User: The target is the small subunit of exodeoxyribonuclease VII from an Omnitrophica bacterium.

Target sequence: MSDEIKYREAVEQLDEIIAQIENDDIDVDELGQRVKEAVNLLRLCKAKIDKAELEVKQVVEDLAKEHKENG

Starting minibinder, 94 residues: ESSSSFSPPSPLSRVQDALISAKENAIFRIFSRALRLYRRLREKGSDSYEIAYLAILEIAEENGADYDAVLEIIENEDESPEEAAERILELIRQ

A model of the two together, with the target as the first chain:
Amino acid sequence: MSDEIKYREAVEQLDEIIAQIENDDIDVDELGQRVKEAVNLLRLCKAKIDKAELEVKQVVEDLAKEHKENG
Amino acid sequence: ESSSSFSPPSPLSRVQDALISAKENAIFRIFSRALRLYRRLREKGSDSYEIAYLAILEIAEENGADYDAVLEIIENEDESPEEAAERILELIRQ
């Protein structure tokens, strides 16, 4: 379920946490947990970038092979 | 265009270039936010800055950036988070 949040949504959630820190809207007792959540969002974003890059590189390689084989 | 076979960009090549640019923009956005998070936590005196600091190093190394070079960028607070993120992106491009 939560594994399906989009890159854009993860960035928006990250921005919300940063803004809350800047505005002192987070209790000091909860700050550590909110920072851990922000770091997990960073990792999620990185993973989504890597997955997208890999998938597109594979498609491009497959299309290039089809072009060579038809020649 | 009458000259069709001399090196014009193919549709496939244009897709590849657009994706490289999109990836670089996405990575820049991650690092600028991570650096902004780190600096805000430093400004507030929160020990949690260490978590943000380590995340920046981890993500940059996973992208092939040199650890010591990234460390120097993170610790140089004379630059904006965006300027620092661009420097990390340049390390990843290598």

Where do they meet?

Reply: The site is a long helical surface, with hydrophobic target residues such as I18, I21, V35, V39, L42 and I49 bordered by charged ones. The binder covers it with helices 1 and 2. All structures and effects on binding here are computed from a prediction of the interface, not measured.

User: What do the binder substitutions L41M and A55L do?

Reply: L41 in helix 1 rests on target I21, L31 and V35, and A55 in helix 2 on target V39. The variant is predicted to bind more weakly, so the starting design remains the parent, the base for further substitutions. M41 keeps only V35 and L55 shifts to target L42, suggesting a poorer fit.

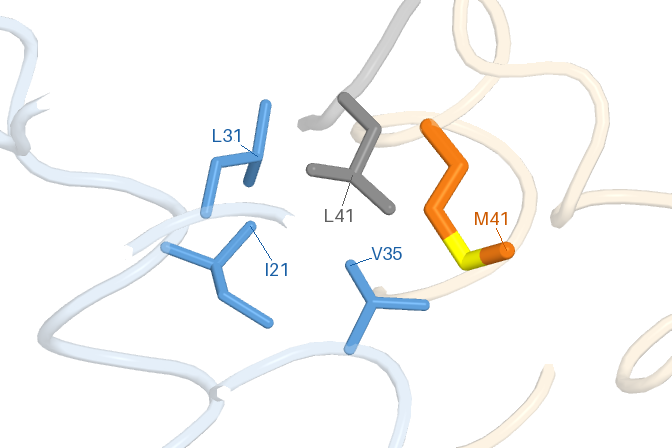
L41M beside target I21, L31 and V35, with the old side chain gray, the new one orange and target residues blue. Only one of the repeated predictions is pictured each time, with dashes for its possible hydrogen bonds; the text goes by what most predictions agree on, which may be fewer bonds.

User: How about P11Q and K44M?

Reply: In helix 1, P11 has no steady partner, while K44 touches target I21 and forms a salt bridge with D24. This step is expected to enhance affinity and becomes the parent. Q11 stays free, M44 grazes target I21, D24 and L31, and binder R40 moves its salt bridge from target E22 to D24. These contacts do not clearly explain the gain.

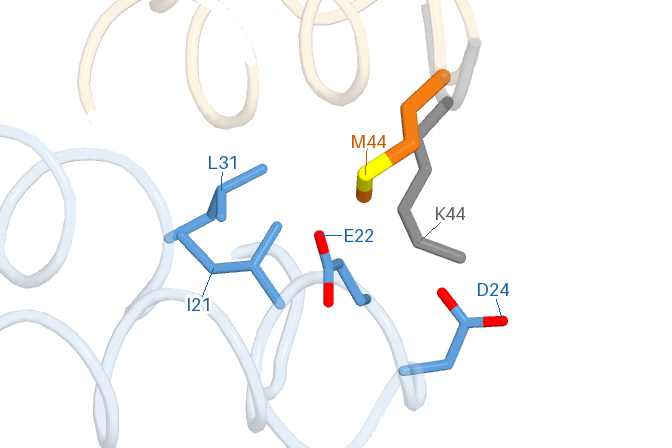
K44M with target I21, E22, D24 and L31.

User: And L19E with R36D?

Reply: Along helix 1, L19 lies against target E53, V56 and K57, and R36 pairs with target E22. The substitutions are predicted to be tolerated, but are not kept. E19 retains V56, while D36 puts a like charge near E22, so that salt bridge appears dispensable.

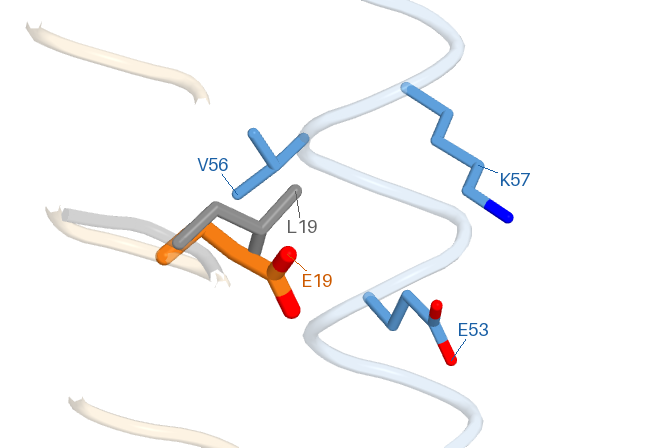
L19E with target E53, V56 and K57.

User: What happens with I30L and S48D?

Reply: I30 in helix 1 contacts target C45, K46 and I49; S48 in helix 2 meets target V35. This design is predicted to bind more tightly and is carried forward. L30 trades I49 for target L42, binder I27 picks up I49, and D48 stays on V35. Leucine's shape may spread the packing better, though neither substitution is tested alone.

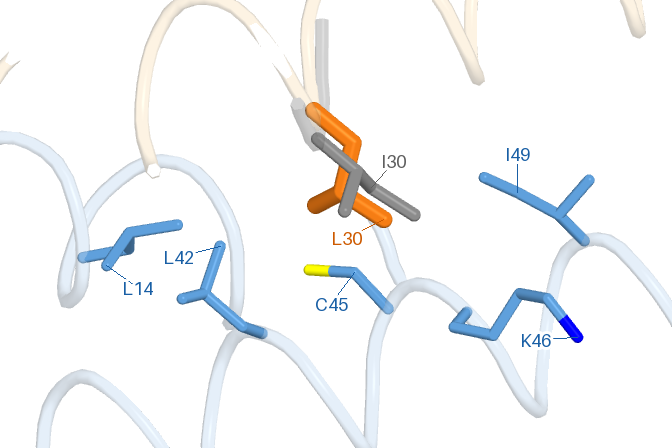
I30L with target L14, L42, C45, K46 and I49.

User: What about A26F and E58Q?

Reply: A26 in helix 1 sits on target I49, and E58 in helix 2 forms a salt bridge with target R43. The pair is predicted to be severely damaging, and the parent stays. F26 adds target Y7, while Q58 hydrogen-bonds to R43. Ring bulk or the lost charge could be responsible, but the contacts hardly explain so large a drop.

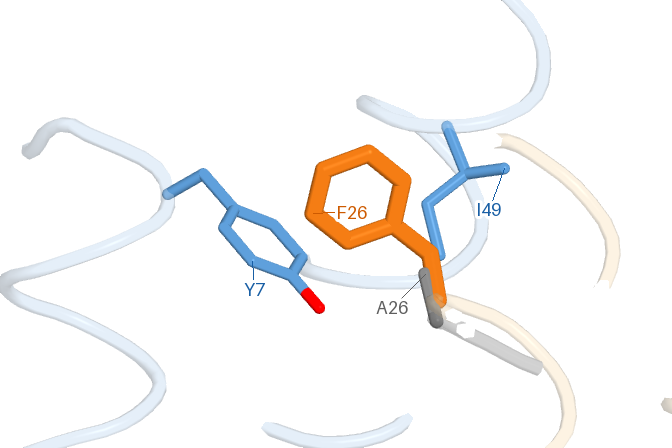
A26F with target Y7 and I49.

User: How do L12F and I27G fare?

Reply: In helix 1, L12 touches target V60 and A64, and I27 touches target K46 and I49. This step is expected to reduce affinity and is dropped. F12 meets target L63 and A64, but G27 has no lasting contact. Glycine removes packing and may also loosen the helix.

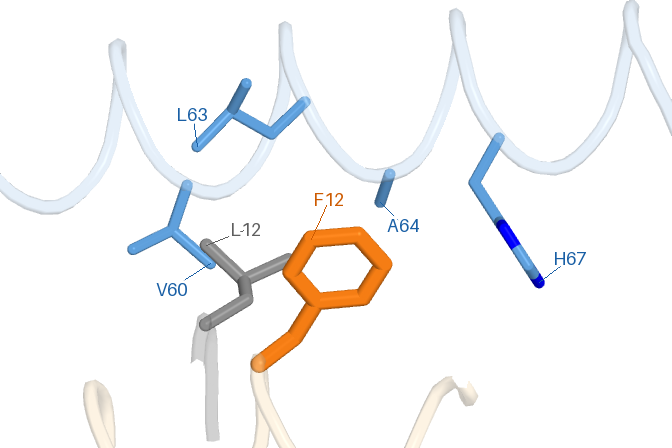
L12F with target V60, L63, A64 and H67.

User: And R40A with I59M?

Reply: R40 in helix 1 lies on target I21 and E22, hydrogen-bonds to the E22 backbone and pairs with D24. I59 in helix 2 covers target L42 and K46. The combination is predicted to be advantageous and becomes the parent. A40 touches only E22, and M59 keeps both partners. Binder L37 gains target I18 and A38, and binder L41 gains I21, so closer hydrophobic packing may outweigh the lost polar bonds.

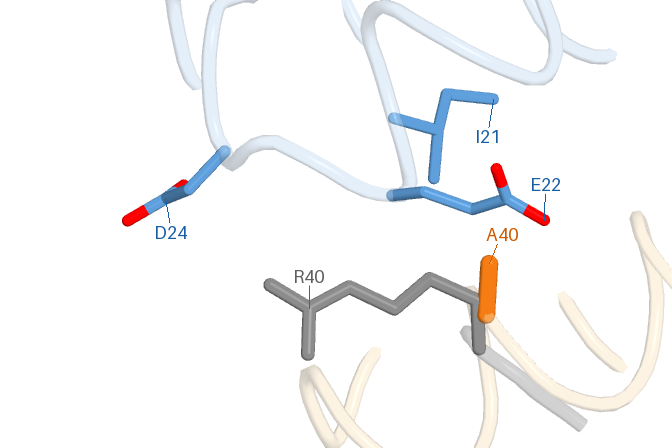
R40A with target I21, E22 and D24.

User: What comes of R36Y and L41K?

Reply: R36 contacts target I18 and E22, while L41 nestles among target I21, L31 and V35. Far weaker binding is predicted, and both are discarded. The binder cannot be placed reliably, so new contacts are unknown. A charge in that hydrophobic patch is a plausible cause, though tyrosine may contribute.

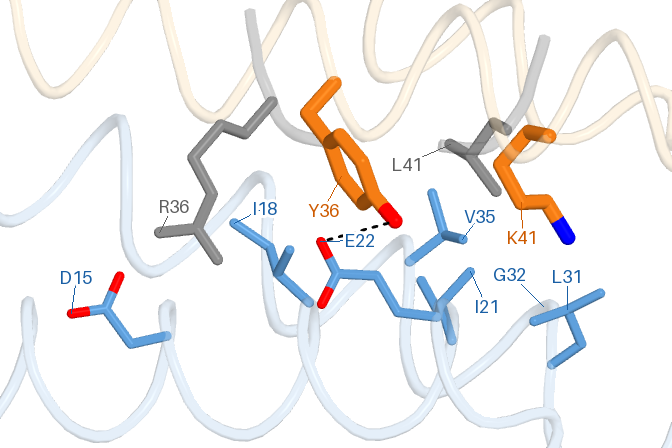
R36Y and L41K with target D15, I18, I21, E22, L31, G32 and V35.

User: What about L12I and L30K?

Reply: L12 now only brushes target V60, and L30 rests on target L42 and K46. This step is expected to reduce affinity sharply, so the parent stands. I12 reaches target V60 and A64, while K30 keeps only K46. Losing L42 and setting lysine beside lysine probably hurts.

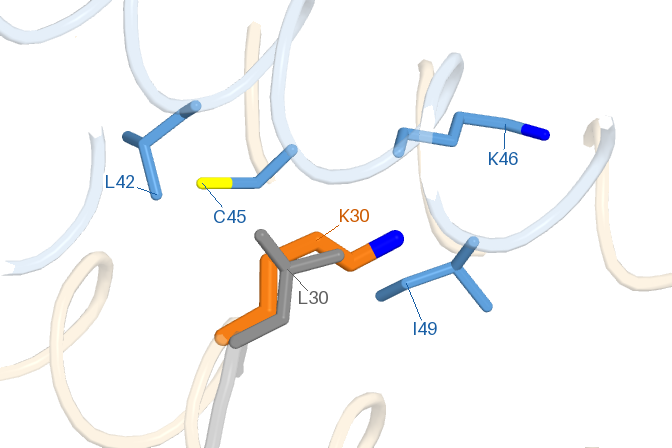
L30K with target L42, C45, K46 and I49.

User: And E43R with A55V?

Reply: Binder E43, in helix 1, has no regular partner, and A55 faces target V39. Predicted affinity is about the same, and neither is adopted. The new arginine skims target E22, and V55 stays on V39, where there seems to be room for modest growth.

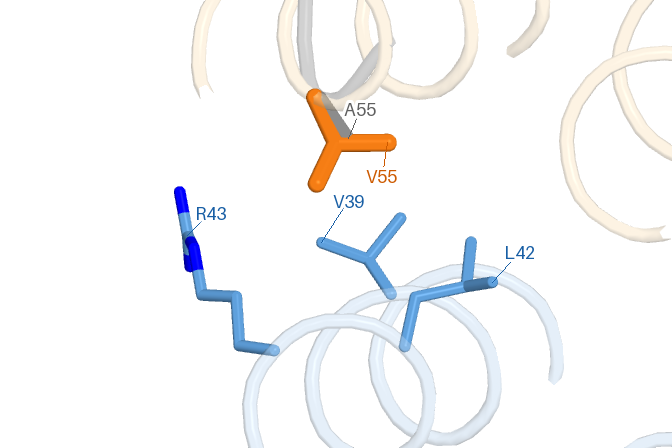
A55V with target V39, L42 and R43.

User: What do L19S and I51A do?

Reply: L19 touches target V56, and I51 in helix 2 spans target V35 and V39. They are predicted to be tolerated, leaving the parent unchanged. S19 still meets V56 and A51 only grazes its valines, suggesting that neither large side chain is essential.

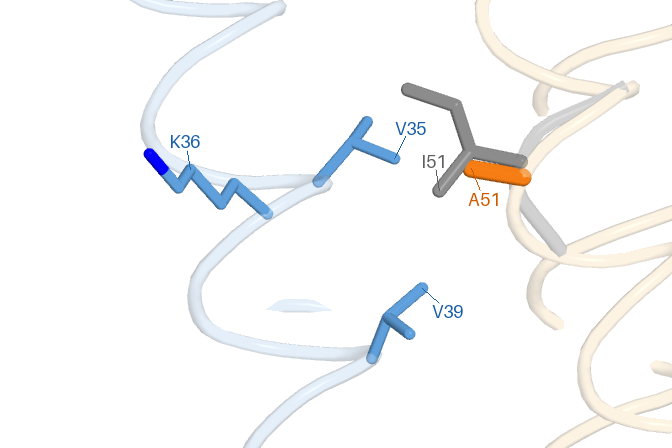
I51A with target V35, K36 and V39.

User: What if L19S comes with Q16L?

Reply: Q16 in helix 1 lies on target V60, and L19 on V56. Little change in affinity is expected, so the parent is retained. L16 loses V60 while S19 holds V56, which implies that this end of the interface is forgiving.

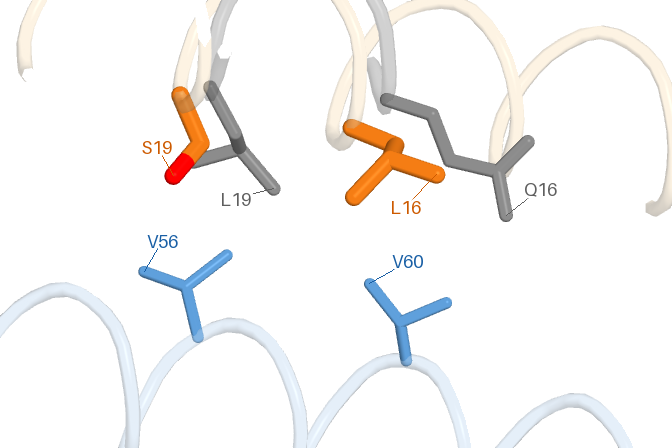
L19S and Q16L with target V56 and V60.

User: How about A26I and A52I?

Reply: A26 contacts target I49, and A52 in helix 2 lightly touches target V39. The variant is predicted to bind more weakly and is set aside. I26 keeps I49 and I52 reaches target V35, but binder I51 loses V35 and binder A55 loses V39. The added bulk may displace neighboring packing.

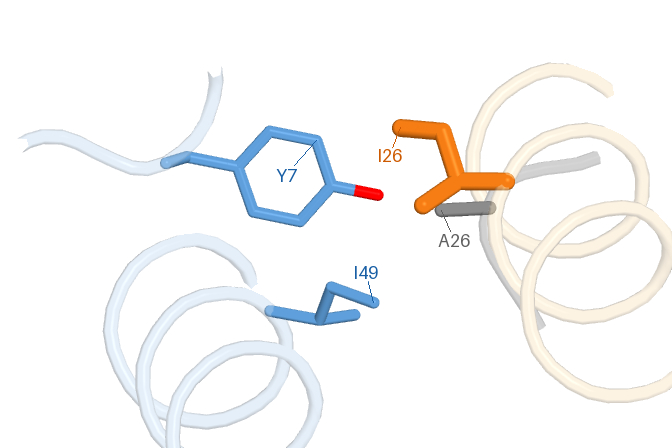
A26I with target Y7 and I49.

User: And I27L with M44K?

Reply: I27 just reaches target I49, while M44 now lies against target I21, D24 and L31. This step is predicted to be neutral and is not kept. L27 contacts target K46 and I49, and K44 touches I21 and restores the D24 salt bridge. Charge pairing may stand in for methionine's packing.

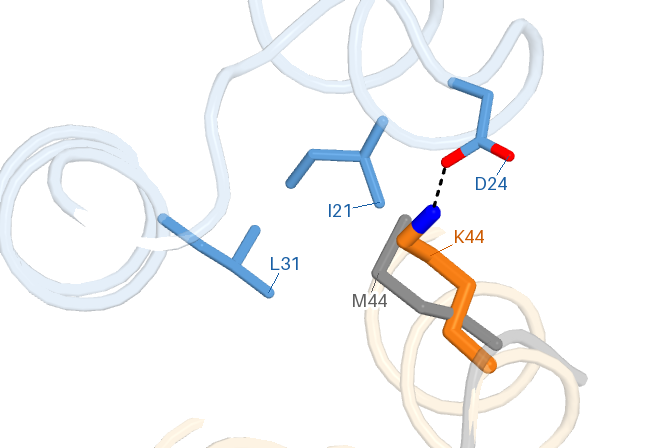
M44K with target I21, D24 and L31.

User: What happens with M44V and E58N?

Reply: M44 has those same partners, and E58 pairs with target R43. Binding is predicted to be similar, so the parent stays. V44 keeps only target I21, and N58 scarcely reaches R43. That salt bridge seems optional, pointing to phenylalanine as the likelier problem in the A26F and E58Q step.

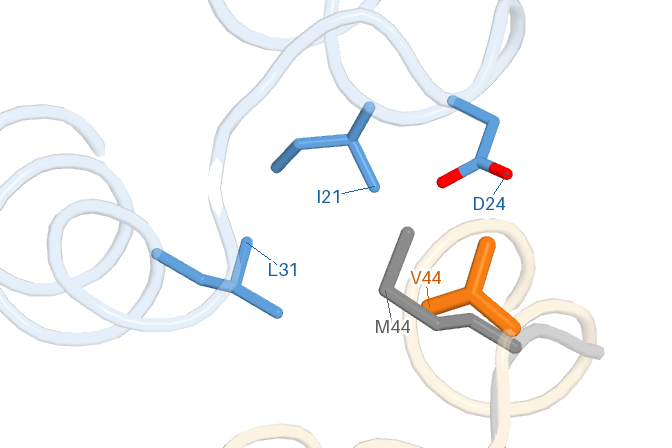
M44V with target I21, D24 and L31.

User: What about V15I and I51L?

Reply: V15 in helix 1 brushes target V60, and I51 covers target V35 and V39. The pair is predicted to be tolerated, without replacing the parent. I15 makes no steady contact and L51 keeps only V35, so exact shape probably matters little here.

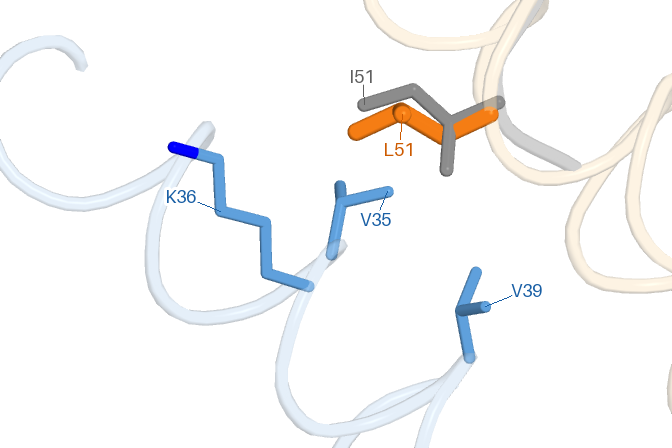
I51L with target V35, K36 and V39.

User: Which design is best overall?

Reply: The one carrying P11Q, I30L, R40A, K44M, S48D and I59M. It is predicted to bind far more tightly than the start, with a confidently modelled interface.

Its sequence: ESSSSFSPPSQLSRVQDALISAKENAIFRLFSRALRLYRALREMGSDDYEIAYLAILEMAEENGADYDAVLEIIENEDESPEEAAERILELIRQ

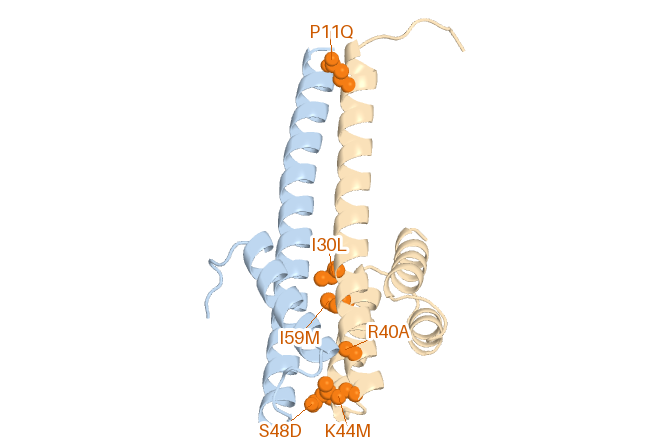
The final complex, with the target pale blue, the binder pale orange and the substituted side chains as orange spheres.

User: What does this target want from a binder?

Reply: The predictions favor a hydrophobic center: binder L30 and M59 on target L42 and K46, binder L37 on target I18 and A38, and binder L41 on target I21, L31 and V35. They also favor small side chains at binder positions 26, 40 and 55. Binder K23, R33 and E62 form salt bridges with target E53, D15 and K46, though their importance is untested. Binder positions 16, 19, 44 and 51 accept varied side chains.

Because substitutions come in pairs, individual blame is inferred, but the predictions argue against lysine at binder position 30 or 41, bulk at 26 and glycine at 27.